A protein surface that mixes basic side chains with small polar ones and few greasy ones poses a chemical problem: a binder has to make up for the water it strips from each polar group it covers. The site here is such a surface, on a bacterial HTH arsR-type domain-containing protein, and the binder is an 81-residue helical minibinder. All structures and binding effects below are computed predictions, and none has been measured in an experiment.

Target sequence: MRTQNKIYVLHANICKALGHAVRIEIIDILGNKEMTFGTLLEKIGGPKSNLSQHLTSMTTKGILLQRKEGLNVYYKLSSKKVSFACRTMREVLMDNLKKQNKMIKNII

Starting binder: SPDEEALADFQGALAAEADFVREVLENGEPSDESTRRWRDELDEASPAARRLRDSGNPDDAASFEEDIRDQTELLRQLAPD

Co-folded model of the target and the binder:
């Protein structure tokens, strides 16, 4: 099945790339900061190859920027828009949870 | 190690994806060369993810397999028939 508009396909793809819990955690941990791979591994945990895969994918898709200095590789968010988008979607989640809580309390 | 081999094959597929997507954004369509290259890289990356799963690291492999599936679907949606 083919899409009718390539921009919607590409837009859906970048949204899909953000749809990983580990990647959301990376975005939150980074914030406005720049961190080495080692620092991110210490904070995130899990297998080294798995974190490397997430960081490489996010960098290639333009979510992160990579900078090499000597033997260290540093990562940061490519734009404040990345943080803003994730925060906005989290606010939608939290608003929905608040509505559910009010409905439950009103019934009881 | 199997993890390093899988990561290298996966990185090749990601680089090919980036080139392909750049052509679509700049030219409105991909070239036949970039389409073939990405398809070839995905064909190389897919067995690497399976080997990682079979080596006893299923959680590691799941992330690789998901990215490969996402790349394969994007190629199918954007590549010419």
């Amino acid at each position: 099945m083919r899409t009718q508009n390539k921009i919607y396909v590409l837009h859906a793809n970048i949204c899909k790339a953000l749809g990983h819990a580990v990647r959301i955690e990376i975005i939150d941990i980074l914030g406005n900061k720049e961190m080495t791979f080692g620092t991110l591994l210490e904070k995130i945990g899990g297998p080294k190859s798995n974190l490397s895969q997430h960081l490489t994918s996010m960098t290639t898709k333009g979510i992160l920027l990579q900078r090499k200095e000597g033997l260290n590789v540093y990562y940061k968010l490519s734009s404040k828009k990345v943080s803003f988008a994730c925060r906005t979607m989290r606010e939608v989640l939290m608003d929905n949870l608040k509505k559910q809580n009010k409905m439950i309390k009103n019934i009881i | 190690s199997p993890d390093e081999e899988a990561l290298a094959d996966f990185q090749g597929a990601l680089a090919a994806e980036a080139d392909f997507v750049r052509e679509v954004l700049e030219n409105g369509e991909p070239s036949d060369e970039s389409t073939r290259r990405w398809r070839d890289e995905l064909d190389e990356a897919s067995p690497a993810a399976r080997r990682l799963r079979d080596s006893g690291n299923p959680d590691d492999a799941a992330s690789f397999e998901e990215d490969i599936r996402d790349q394969t679907e994007l190629l199918r949606q954007l590549a010419p028939d």

The binder meets the target mainly through helices 1 and 3. Each mutant is made from the best design so far, called the template, and is compared with it.

What happens when the binder changes from Q to E at position 71?

The mutant ranks better and becomes the template. Q71, on helix 3, has no steady partner on the target, whereas E71 forms a salt bridge with target K61. Glutamate adds a negative charge in nearly the same shape, so this pairing is the likely benefit. Elsewhere, binder D60 gains a hydrogen bond to target S49, binder S63 moves its hydrogen bond from target Q53 to N50, and binder L78 loses touch with target L10.

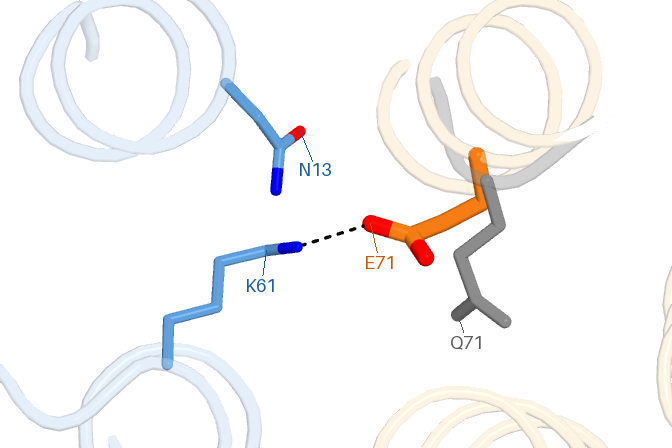
Q to E at position 71, with the old side chain in gray, the new one in orange, and target N13 and K61 in blue. These views use one predicted model apiece and draw its polar contacts as dashes; the description keeps to bonds found in a majority of the models.

How does F to Y at position 10 fare?

It is predicted to bind far worse. In the template, F10 on helix 1 rests against target Q53, but the mutant cannot be placed on the target with confidence. Tyrosine adds only a hydroxyl, which may be too bulky or too polar for this spot.

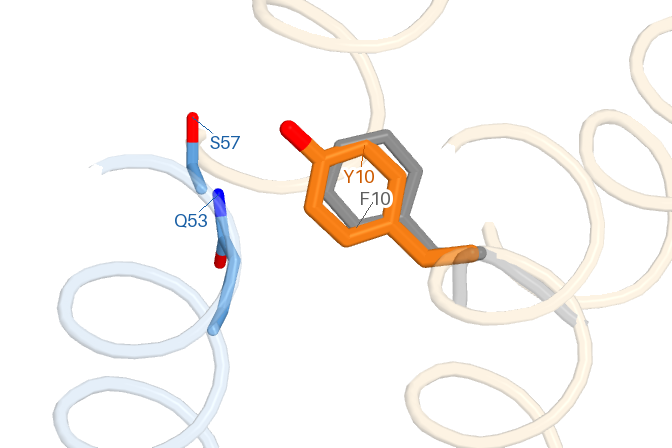
F to Y at position 10, shown with target Q53 and S57.

What comes of E to R at position 66?

This edit is predicted to destabilize the complex greatly. E66 on helix 3 lies against target H20, and with arginine no reliable arrangement of the two proteins emerges. Although E66 makes no salt bridge, its negative charge may suit a target face rich in basic residues.

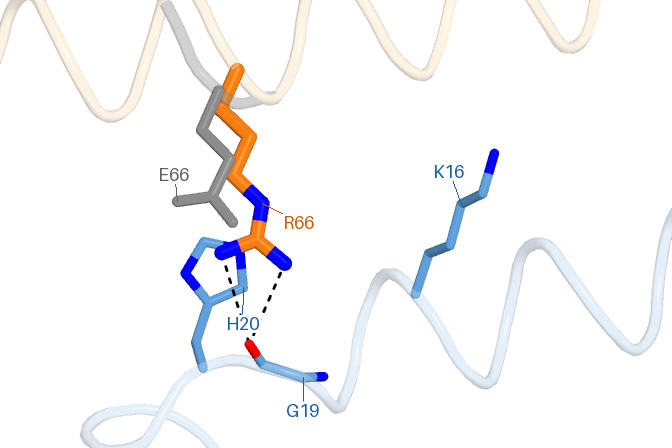
E to R at position 66, with target K16, G19 and H20.

And E to L at position 17?

The mutant ranks far worse. E17 on helix 1 shares target K61 with binder E71, each forming a salt bridge to it. Leucine cannot pair with a charge, which plausibly accounts for the drop, though the mutant's position on the target is too uncertain to confirm it.

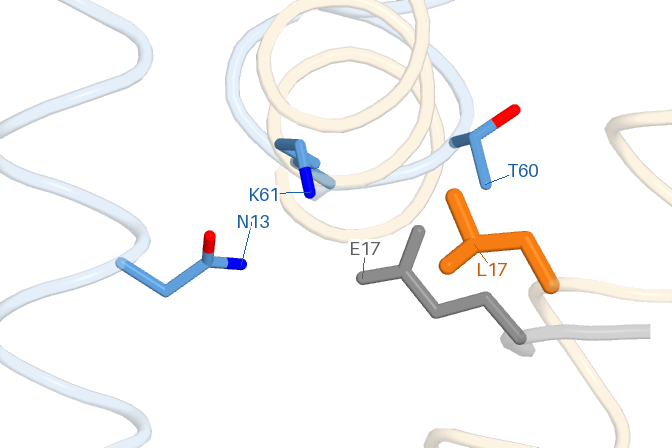
E to L at position 17, overlaid on the template's pose, with target N13, T60 and K61.

What does V to Q at position 24 do?

It is predicted to impair binding severely. V24 on helix 1 touches target K6, while the glutamine mutant yields no trustworthy complex. Lysine has a long hydrocarbon stem, and a compact nonpolar neighbor may fit it better than a flexible amide does.

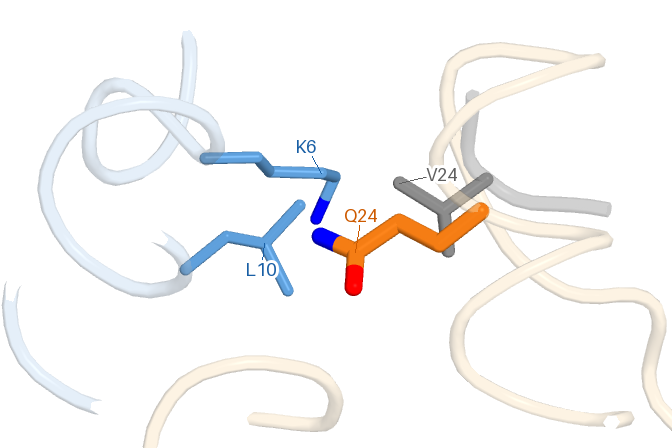
V to Q at position 24, laid onto the template's pose, with target K6 and L10.

Where does E to H at position 66 rank?

It ranks far worse than the template. Histidine could in principle stack with target H20, the residue E66 touches, but no dependable binding geometry appears. Arginine and histidine differ in shape and usual charge, so their shared outcome suggests that losing the glutamate is what matters.

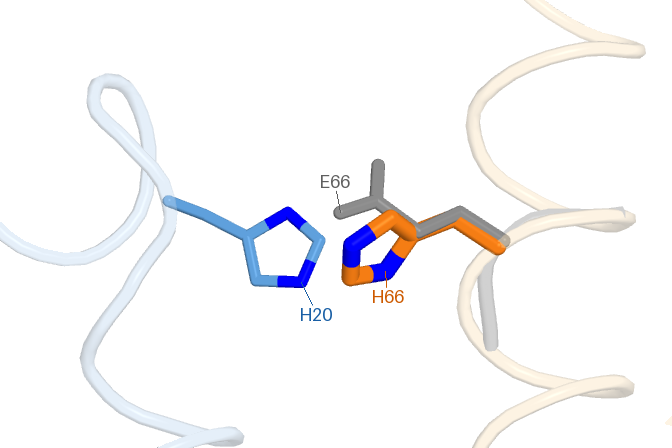
E to H at position 66, shown with target H20.

What follows from F to L at position 64?

The edit is predicted to diminish binding sharply. F64 on helix 3 presses against target Q53, as binder F10 does. Leucine stays nonpolar but lacks the broad, flat ring, and may leave a gap beside that glutamine. The mutant's own contacts cannot be assigned reliably.

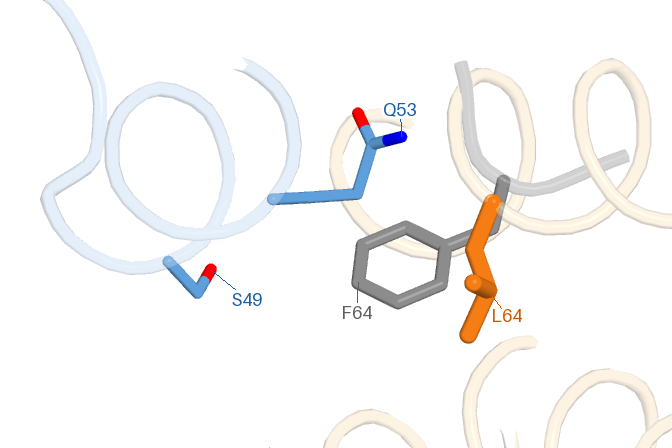
F to L at position 64, with target S49 and Q53.

How about L to V at position 74?

This mutant is predicted to bind much worse. L74 on helix 3 reaches target N13, and with valine the binder has no well-defined place on the target. Valine is shorter and, being branched next to the backbone, less suited to a helix. Either property could contribute.

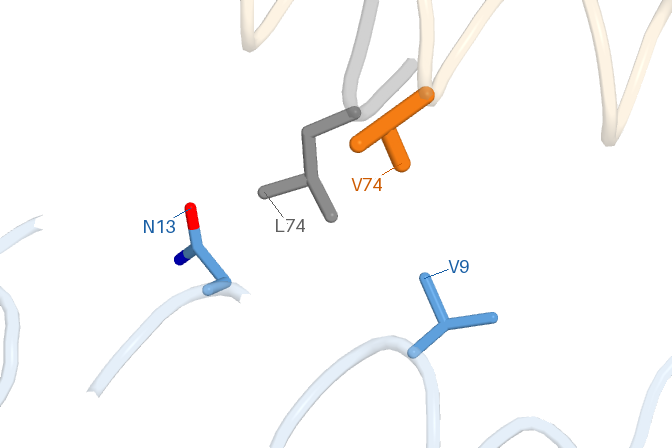
L to V at position 74, superimposed on the template's pose, with target V9 and N13.

What is the effect of L to W at position 25?

The mutant ranks worse. W25 on helix 1 still meets target L10, as leucine does, but distant contacts shift. Binder D60 trades its hydrogen bond to target S49 for contact and a backbone hydrogen bond with N50, and binder S63 trades its bond to target N50 for a backbone one with Q53. The larger ring may nudge the whole binder, though these exchanges do not clearly explain the loss.

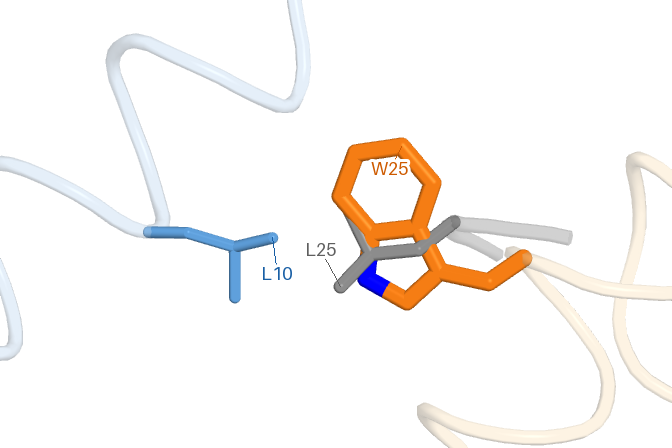
L to W at position 25, shown with target L10.

What happens with D to K at position 70?

The edit is predicted to destabilize the complex substantially. D70 on helix 3 sits against target K16 and forms a salt bridge with it. A lysine here would put like charges together, a probable reason why the mutant has no credible bound structure.

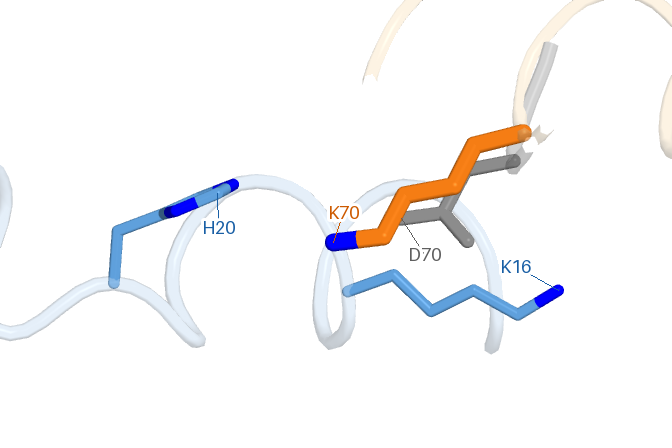
D to K at position 70, with target K16 and H20.

How does L to S at position 14 fare?

It is predicted to boost binding greatly, and this mutant, which also carries E71, becomes the template. L14 on helix 1 touches target T56 and T60, whereas serine touches only T60. Its neighbors gain contacts: binder F10 now meets target T56 and S57, and binder E17 meets target T60. The smaller, polar side chain may let helix 1 settle closer to this hydroxyl-rich patch. The gain comes despite the loss of hydrogen bonds from binder D60 to target S49 and from binder S63 to target N50.

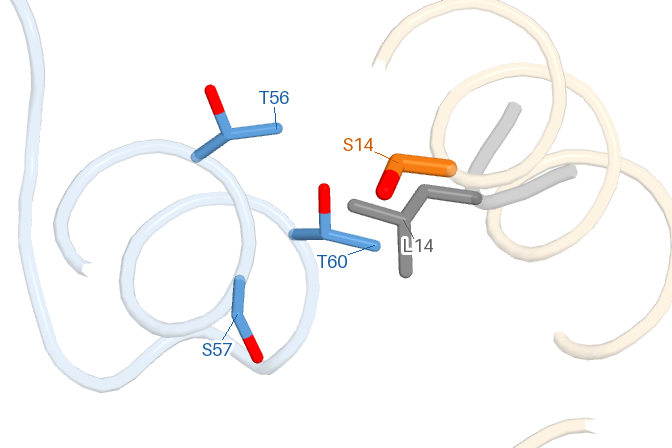
L to S at position 14, with target T56, S57 and T60.

What does E to L at position 17 do with S14 in place?

Once again it ranks far worse, and the complex is too uncertain to read. In this template E17 both leans on target T60 and pairs with target K61. Leucine could conceivably supply the first contact but not the second, so the repeated outcome points to a need for the charge.

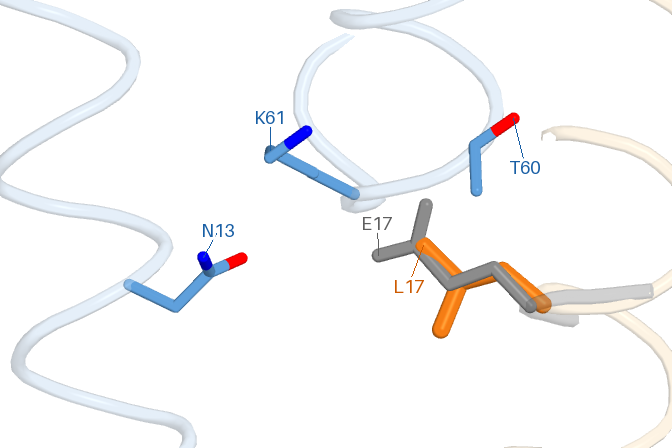
E to L at position 17, shown with target N13, T60 and K61.

And L to K at position 7?

Lysine here is predicted to impair binding heavily. L7 on helix 1 nestles against target S49, S52 and Q53, while the mutant finds no convincing fit. These partners are polar but uncharged, so they may offer too little compensation for partly burying a positive charge.

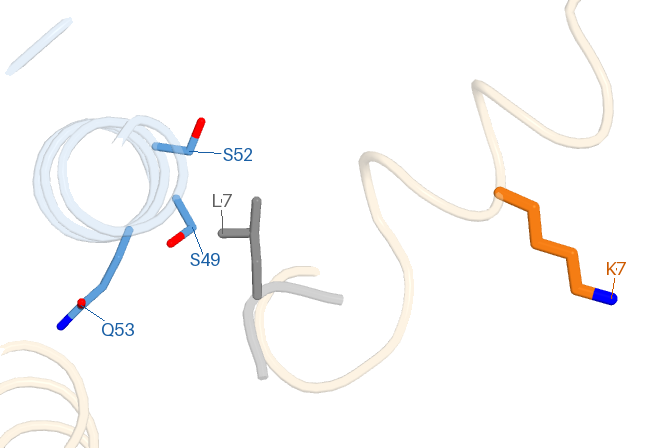
L to K at position 7, overlaid on the template's pose, with target S49, S52 and Q53.

What comes of D to E at position 60?

The edit is predicted to improve binding, and it joins E71 and S14 in the template. Like D60, E60 on helix 3 touches target P47 and N50 and has a backbone hydrogen bond with N50. It also makes a hydrogen bond to target S49, probably because the extra methylene extends the reach of the same acidic group. Binder D3 loses contact with target S49, and binder L7 with target Q53.

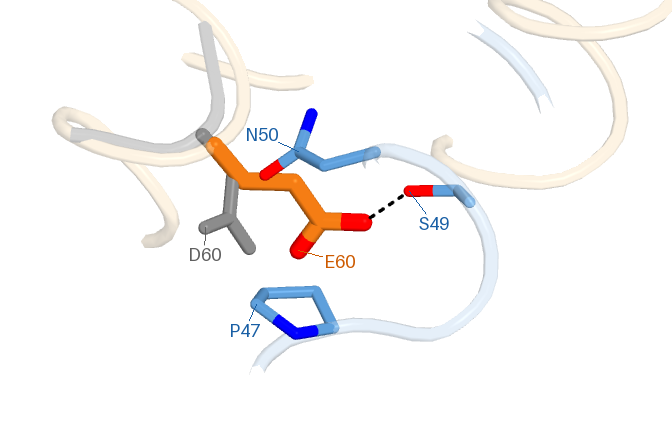
D to E at position 60, with target P47, S49 and N50.

Where does F to K at position 10 rank?

It ranks far worse. The F10 ring now spans target Q53, T56 and S57, and with lysine the binder's placement becomes unreliable. Both tyrosine and lysine bring a polar group to this position, which suggests that it prefers a wholly nonpolar side chain.

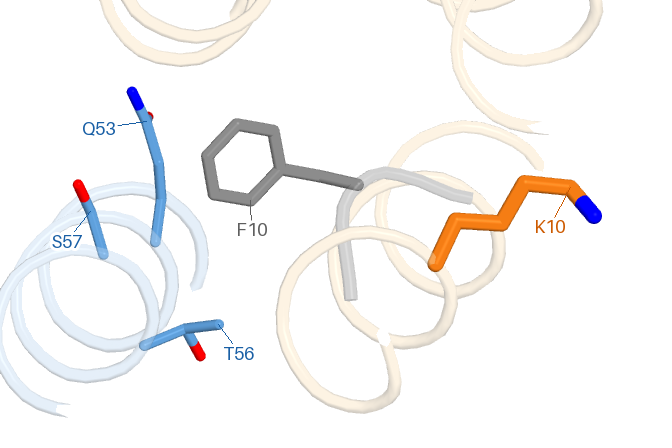
F to K at position 10, laid onto the template's pose, with target Q53, T56 and S57.

What is the effect of Q to H at position 11?

The mutant is predicted to bind worse, so the template keeps glutamine. Either residue, on helix 1, lies against target T56 and hydrogen bonds to it, but with histidine binder S14 loses its contact with target T60. The stiffer ring may hold the helix a little differently, although the contacts give only a hint of the cause.

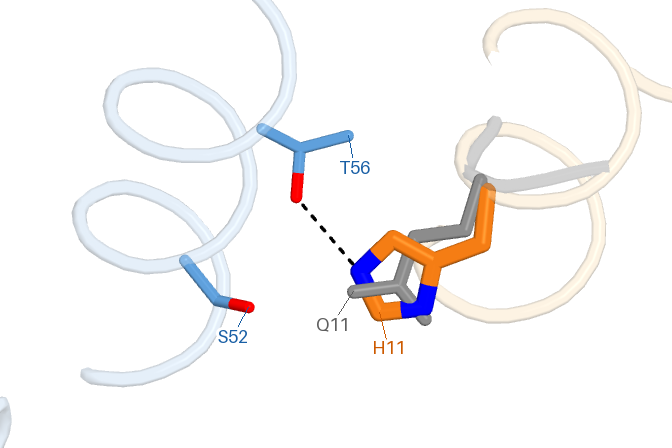
Q to H at position 11, shown with target S52 and T56.

Which design comes out best overall?

It is the one combining Q to E at position 71, L to S at position 14 and D to E at position 60. It ranks far better than the starting binder, and its interface is predicted with confidence.

Final binder: SPDEEALADFQGASAAEADFVREVLENGEPSDESTRRWRDELDEASPAARRLRDSGNPDEAASFEEDIRDETELLRQLAPD

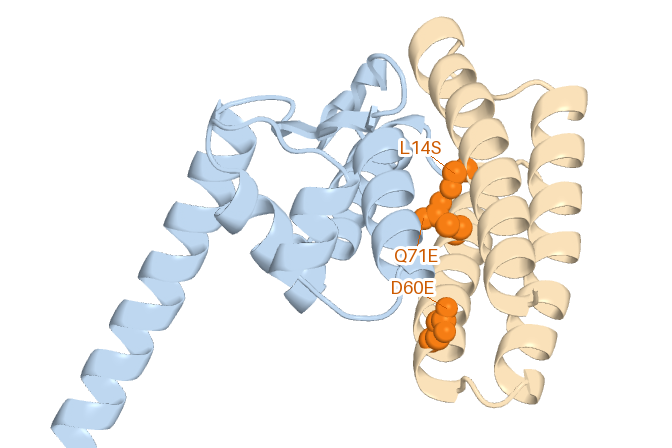
The whole final complex, with the target in pale blue, the binder in pale orange, and side chains that differ from the start as orange spheres.

What does this target want from a binder?

The predictions favor acidic side chains facing the target's basic ones: binder E17 and E71 at target K61, and binder D70 beside target K16, although the final model shows that last pair touching without a salt bridge. Binder D67 also pairs with target R23, but no mutant tests it. Glutamate is preferred at binder position 66, next to target H20, and at position 60, where it reaches target S49.

Along the target's polar stretch from S49 to T60, the predictions favor a close fit, with phenylalanines at binder positions 10 and 64 against target Q53, leucine at 7, glutamine at 11 and a small serine at 14. Toward the target's N terminus they favor binder L74, along with V24 and L25, though the latter two make no steady target contact in the final model.

The changes they weigh against are removing or reversing the acids at binder positions 17, 66 and 70, adding polar or charged groups at 7, 10 and 24, trimming the side chains at 64 and 74, and placing extra bulk at 14 or 25.